# Reading a nanobody interface through its mutants

The target is the ribosomal subunit interface protein from Sutterellaceae.

Target sequence: MTAQIVFHGINRSAAVEAAVNEKLEGLAKFDNQIGPCKVTVTQEGHQTMGPFTIRVDLVASGRNLIVTRTNQDVMAALTESFDTIRRSVVEEADKRRQH

Starting nanobody, numbered sequentially rather than by an antibody scheme: DVQLVESGGGLVQPGGSLRLSCAASGFTRNDYVMGWFRQAPGKEREFIGAIIPGQNFVYYAVSEKGRFTISRDNSKNTLYLQMNSLRPEDTAVYYCAAADSAVINDFPDDYDYWGQGTLVTVSS

In silico complex, binder last:
């Protein structure tokens, strides 16, 4: 599975694309119904300077999950975004098991 | 103890406007989402939209574009729903909901805290 990745105000980055897809694959360990994922990378500053905003729109187990993180460093914003989604996916799976 | 208290519901004529409020208290975590749902008679709860406090981002359900606006008063920890151009099909109980999460979710079962609801009736 691969994410749709959109860059606004910043050139495409193979490093960002690889990191997005690696993090998306890692989510499958916690939820076997991972669906479409779109990652939008937006430069909020001018030229090549931050801040950068990462928006992740993910379908997981039939739910639409949206997270947004802003950081001066694009890779930090990406990591923060996916860590936040992973925690949410894990927490919801745990609640369902306690049924 | 987390509490959410809705207010502002009532009877309004078609084409009218109404502003709902949700006063929030008792959160002990920094990462939480607040949102609005509604439930018309005989239907499931329907997501309207949500915000994470401190962010300038509001996510709206596709079906509610253009008539409803969600905003928050950071100084009063109060969430608002401004409803314009109301129609009879907007008649429902409106709920404020919240979850200890930094992820916006449109599924009601993922919200841990709910207000008691406020009734909005749109009728001539």
């Amino acid at each position: 599975m691969t994410a749709q990745i959109v860059f606004h105000g910043i050139n495409r980055s193979a490093a960002v694309e690889a990191a997005v897809n690696e993090k998306l694959e890692g989510l499958a360990k916690f939820d076997n119904q991972i669906g479409p994922c779109k990652v939008t990378v937006t430069q909020e500053g001018h030229q090549t300077m931050g801040p950068f905003t990462i928006r992740v729109d993910l379908v997981a187990s039939g739910r639409n999950l949206i997270v947004t993180r802003t950081n001066q460093d694009v890779m930090a914003a990406l990591t923060e975004s996916f860590d936040t989604i992973r925690r949410s996916v894990v927490e919801e799976a745990d609640k369902r098991r306690q049924h | 103890d987390v509490q959410l208290v809705e207010s502002g519901g009532g009877l309004v004529q078609p084409g009218g406007s109404l502003r709902l409020s949700c006063a929030a208290s008792g959160f002990t975590r920094n990462d939480y989402v607040m949102g609005w749902f509604r439930q018309a008679p005989g239907k499931e709860r329907e997501f309207i939209g949500a915000i994470i406090p401190g962010q300038n981002f509001v996510y709206y359900a596709v079906s509610e574009k253009g008539r409803f606006t969600i905003s928050r008063d950071n100084s009063k920890n109060t969430l608002y729903l401004q409803m314009n151009s109301l129609r009879p099909e907007d008649t429902a109980v409106y709920y404020c909901a919240a979850a200890d999460s930094a992820v916006i979710n449109d599924f009601p079962d993922d919200y841990d805290y709910w207000g008691q609801g406020t009734l909005v009736t749109v009728s001539s």

All structures and binding outcomes here come from computational prediction, not from measurement.

## CDR3 and the target strand around Ile66

Following N105I/D110E in CDR3, how does binding compare with the baseline, the best design so far (here, the starting nanobody)?

Prediction: It binds worse. In the baseline, binder Asn105 rests against target Leu65, while binder Asp110 forms a salt bridge with target Arg63 near the like-charged Glu92. The mutant has no reliable modelled position, and neither mutation can be blamed alone.

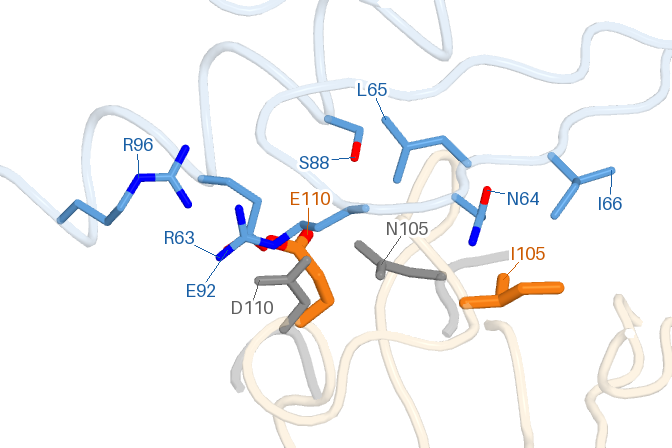
N105I/D110E overlaid on the baseline pose near target Arg63, Leu65 and Glu92, with old side chains gray, new ones orange and target residues blue. These views use one predicted model apiece and draw its polar contacts as dashes; the text goes by what most predictions agree on, which may be fewer bonds.

How would I104H in CDR3 change the interaction with the target?

Prediction: It would weaken it. Binder Ile104 lies against target Ile66, and their backbones share a hydrogen bond. The mutant cannot be placed with confidence, but polar histidine plausibly suits this hydrophobic neighbor less well.

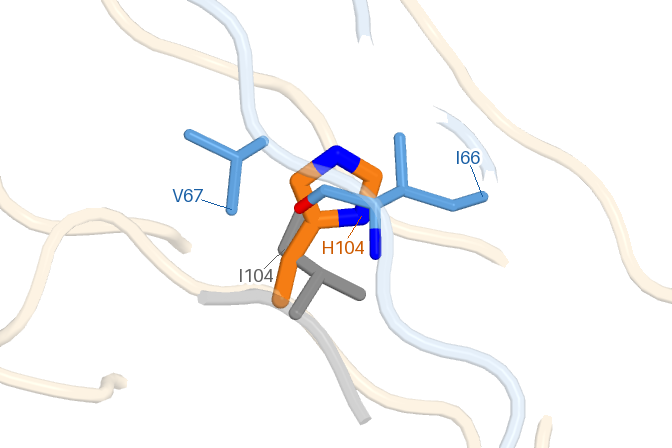
I104H beside target Ile66 and Val67.

Does D100N/V103M in CDR3 give better affinity than the baseline has?

Prediction: No, poorer affinity. Binder Asp100 has no steady target contact, whereas Val103 nestles between the target's strand (Leu65, Val67) and helix (Thr84, Ile85, Ser88). Methionine may be too long for that space, though the mutant's pose is uncertain and the mutations are not separated.

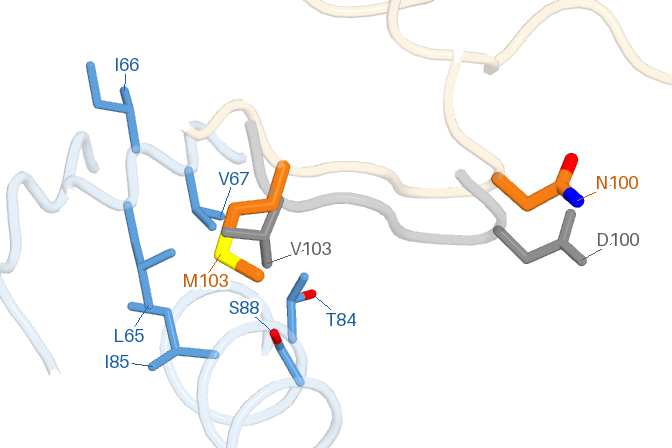
D100N/V103M with target Leu65, Val67, Thr84, Ile85 and Ser88.

Plainly, does Q55H/I104V, spanning CDR2 and CDR3, help or harm binding?

Prediction: It harms it. Binder Gln55 only grazes target Thr68 and Arg69, while Ile104 leans on target Ile66. The shorter valine may give up some packing, but no dependable pose emerges, and His55 could also contribute.

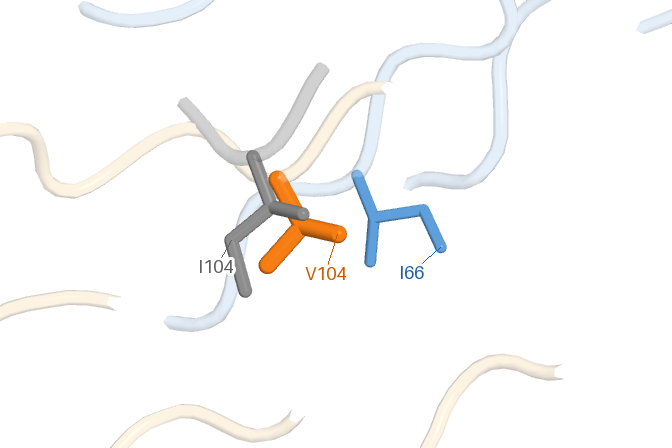
I104V beside target Ile66.

## Around the target's arginines

Briefly, what does F107Q in CDR3 do to binding?

Prediction: Essentially nothing, so the baseline stays. Either side chain lies against target Arg63, which suggests that this contact does not require an aromatic ring.

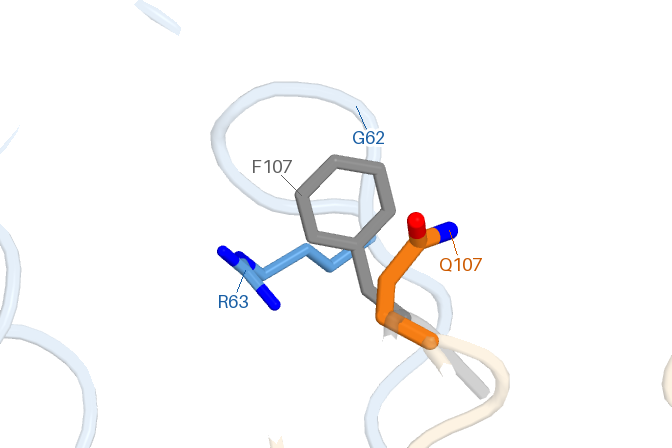
F107Q beside target Gly62 and Arg63.

Following A102E in CDR3, how does the binder compare with the baseline?

Prediction: It binds better and becomes the baseline. Binder Ala102 scarcely reaches target Val67, Arg69 and Thr84. Glutamate is longer and negatively charged, and it forms salt bridges with Arg69 on the target's strand and Arg87 on its helix. This charge pairing probably explains the gain.

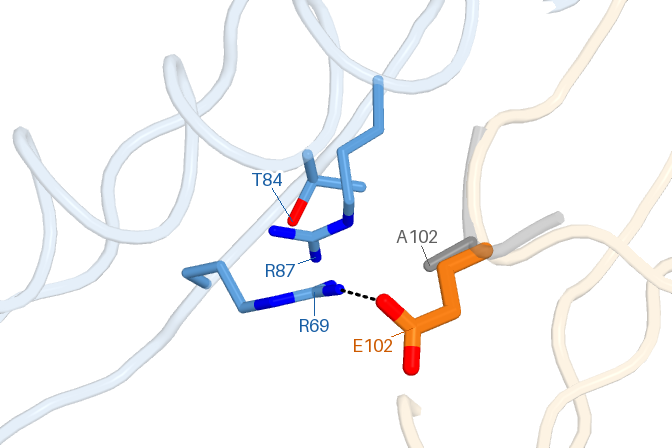
A102E with target Arg69, Thr84 and Arg87.

## Along the target strand from Asn64 to Val67

How would Y59V in CDR2 change the interaction?

Prediction: It would weaken it. Binder Tyr59 presses against target Ile66. The mutant's placement is unresolved, but valine may be too short to cover the surface that the ring reaches.

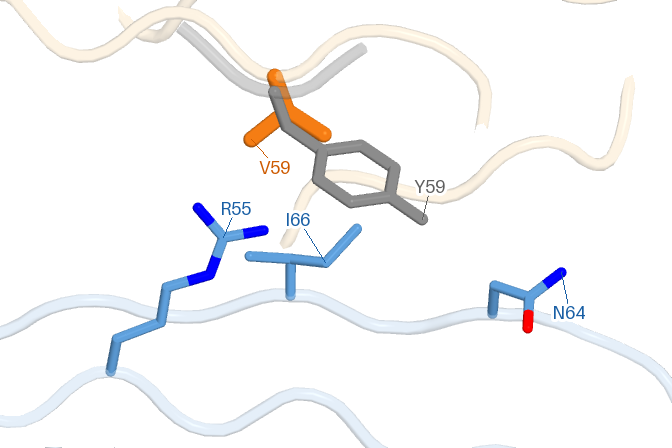
Y59V near target Arg55, Asn64 and Ile66.

Does N105S in CDR3 give better affinity than the baseline has?

Prediction: Yes, far better affinity, and Ser105 joins Glu102 in the baseline. Binder Asn105 rests on target Leu65, whereas serine only brushes target Arg63, Asn64 and Leu65. A smaller residue may let the loop settle against the strand, although these contacts alone do not explain so large a gain.

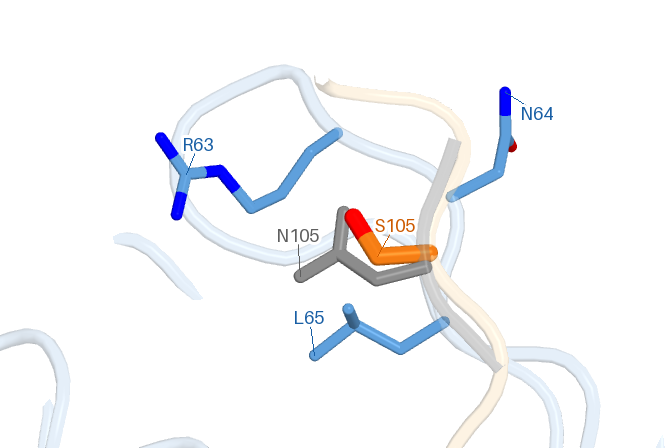
N105S beside target Arg63, Asn64 and Leu65.

Put plainly, does D106L in CDR3 help or harm binding?

Prediction: It harms it greatly. The side chain of binder Asp106 hydrogen-bonds to both the backbone and the side chain of target Asn64. Leucine retains the packing and the bond between backbones, but its hydrocarbon side chain cannot form hydrogen bonds. That loss appears to outweigh a new contact between binder Tyr59 and target Arg55.

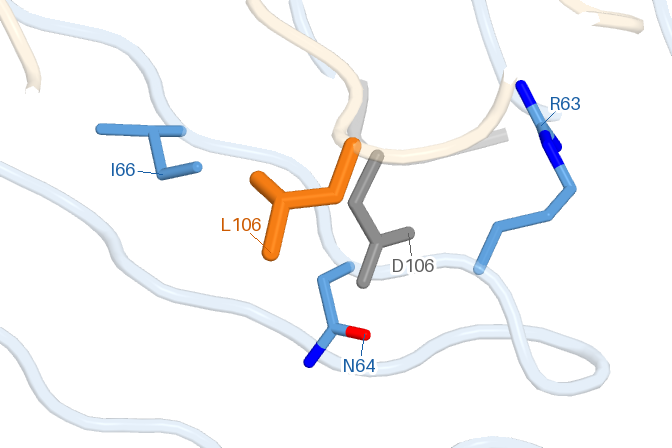
D106L with target Arg63, Asn64 and Ile66.

In brief, what does I104L in CDR3 do to binding?

Prediction: It impairs it. Leucine keeps both the backbone hydrogen bond and the packing with target Ile66, so the contacts leave the result unexplained. Isoleucine's branching near the backbone, which favors an extended strand, may matter along with its size.

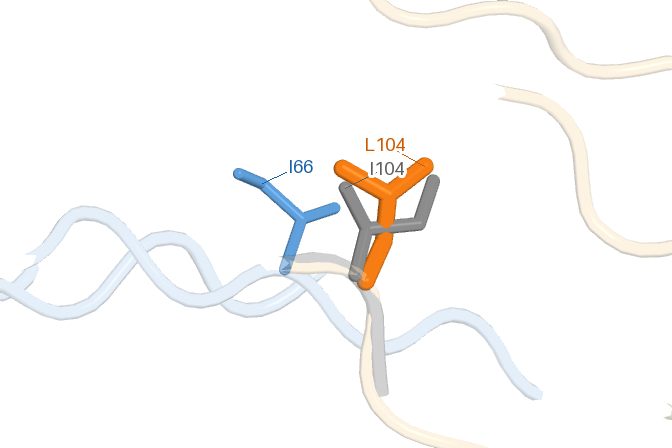
I104L against target Ile66.

After V103D in CDR3, how does the binder compare with the baseline?

Prediction: It binds far worse. Binder Val103 sits among target Leu65, Val67, Thr84 and Ser88, and the mutant finds no convincing pose. Burying a charge in this largely nonpolar space would probably cost aspartate its surrounding water without supplying a positive partner.

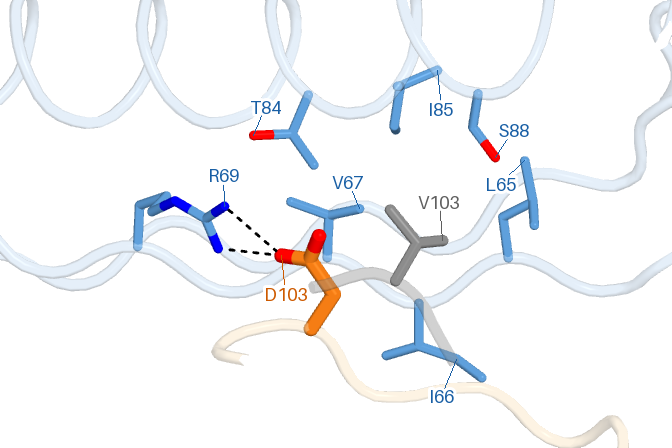
V103D among target Leu65, Val67, Thr84 and Ser88.

## CDR2 and the target surface around Thr68

How would Q55Y in CDR2 change the interaction?

Prediction: It likely wouldn't change it, and the baseline keeps Gln55. That glutamine now hydrogen-bonds to target Thr68, while tyrosine instead lies against target Thr68 and Arg69. Exchanging the polar bond for packing seems a roughly even trade.

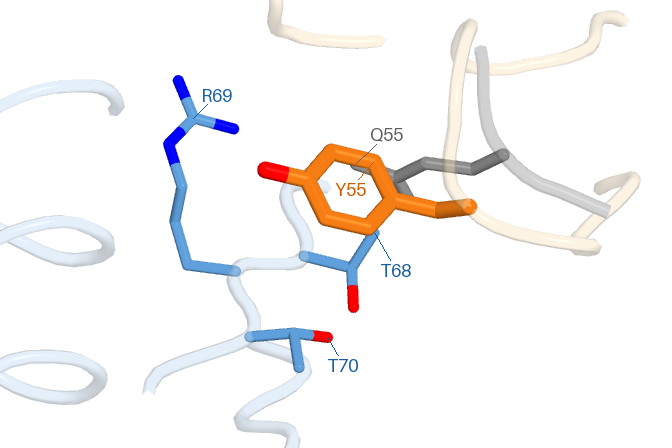
Q55Y beside target Thr68, Arg69 and Thr70.

Does I52L/F107S, in CDR2 and CDR3 respectively, give better affinity than the baseline has?

Prediction: Yes, better affinity, and both mutations are carried forward. Binder Ile52 only skims target Ile66, Val67 and Thr68, whereas Leu52 settles against the latter two. Binder Gln55 also gains a hydrogen bond to the backbone of target Thr68. Binder Ser107 keeps phenylalanine's contact with target Arg63 but not with Gly62. Closer CDR2 packing is a plausible cause, though neither mutation is tested alone.

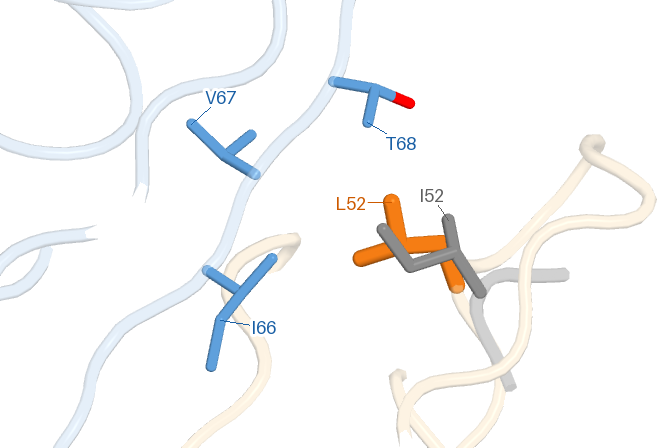
I52L with target Ile66, Val67 and Thr68.

In plain terms, does F57M in CDR2 help or harm binding?

Prediction: It harms it severely. Binder Phe57 spans target Arg55, Ile66 and Thr68, while methionine retains only Thr68. The nanobody shifts, and its Leu52 and Val103 both lose their packing against target Val67. The broad, rigid ring seems to brace the interface in a way a flexible chain cannot.

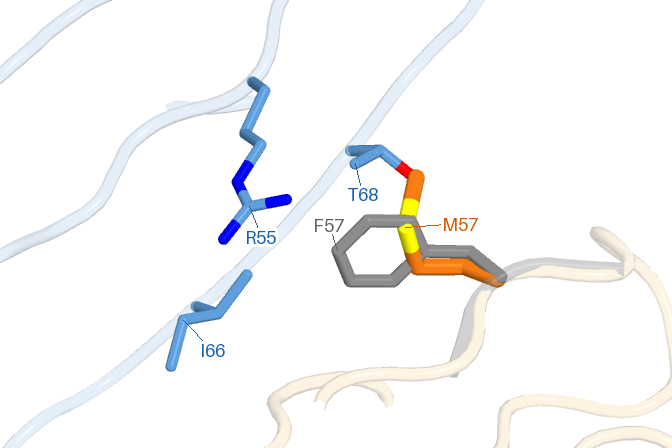
F57M with target Arg55, Ile66 and Thr68.

Briefly, what does Y59L in CDR2 do to binding?

Prediction: It impairs it greatly. Leucine touches target Ile66 as tyrosine does, but packing is lost between binder Leu52 and target Val67, and between binder Ile104 and target Ile66. Together with Y59V, this suggests that hydrophobicity alone cannot replace tyrosine's size and shape.

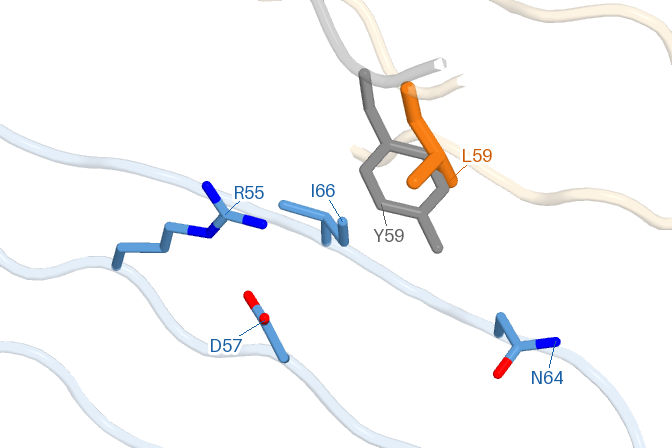
Y59L near target Arg55, Asp57, Asn64 and Ile66.

## CDR1 and the edge of CDR3

Following R29I/D109R, how does the binder compare with the baseline?

Prediction: It binds better, and both mutations are kept. Binder position 29, in CDR1, has no steady target contact before or after. In CDR3, Asp109 also has none, but the longer Arg109 hydrogen-bonds to the backbone of target Ser61, despite the nearby positive charges of target Arg63 and Arg96. Binder Glu102 also gains packing against target Thr84. These contacts may account for the improvement, but a contribution from R29I cannot be excluded.

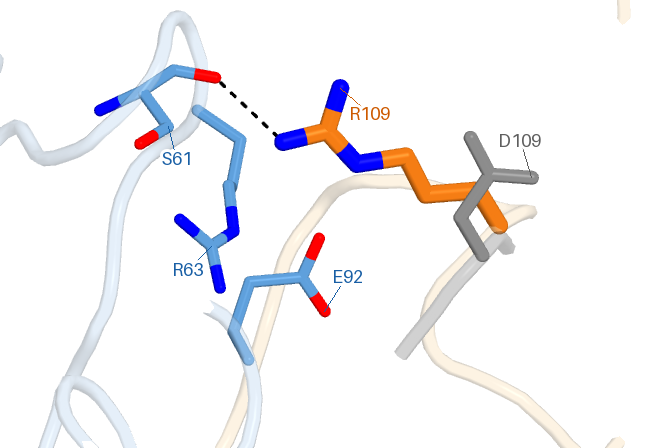
D109R near target Ser61, Arg63 and Glu92.

## The whole interface

The best design overall carries R29I/I52L/A102E/N105S/F107S/D109R. Its interface is confidently modelled, and it is predicted to bind far better than the starting nanobody.

Its sequence: DVQLVESGGGLVQPGGSLRLSCAASGFTINDYVMGWFRQAPGKEREFIGAILPGQNFVYYAVSEKGRFTISRDNSKNTLYLQMNSLRPEDTAVYYCAAADSEVISDSPRDYDYWGQGTLVTVSS

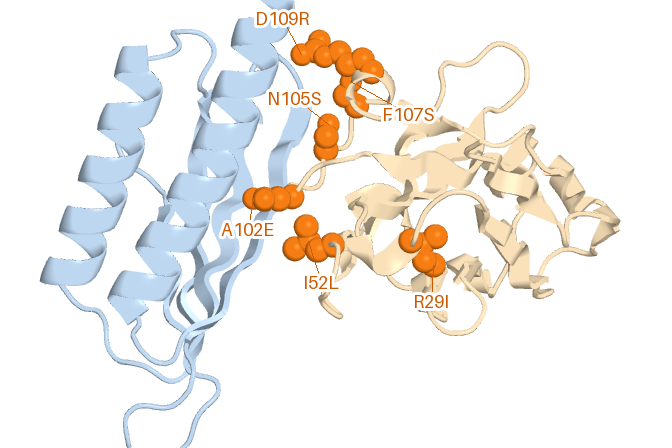
The final complex, with the target pale blue, the binder pale orange and side chains that differ from the start as orange spheres.

What does this target want from a binder? The predictions favor a CDR3 that runs along the target's strand, with binder Ile104 and Asp106 pairing their backbones with target Ile66 and Asn64. In that loop they prefer a negative residue at 102 for target Arg69 and Arg87, a compact hydrophobic valine at 103, isoleucine at 104, a small serine at 105 and a hydrogen-bonding aspartate at 106.

In CDR2, they favor aromatic rings at 57 and 59 over target Ile66. Binder positions 55 and 107 appear more tolerant. Binder Leu52 with Ser107, and Ile29 with Arg109, are supported only as pairs. Binder Asp110 keeps its salt bridge to target Arg63 but is never varied alone.

The predictions weigh most heavily against a negative charge at binder position 103, a hydrophobic replacement at 106 and the loss of either aromatic ring. Even leucine for isoleucine at 104 is disfavored, so shape appears to matter as well as chemical class.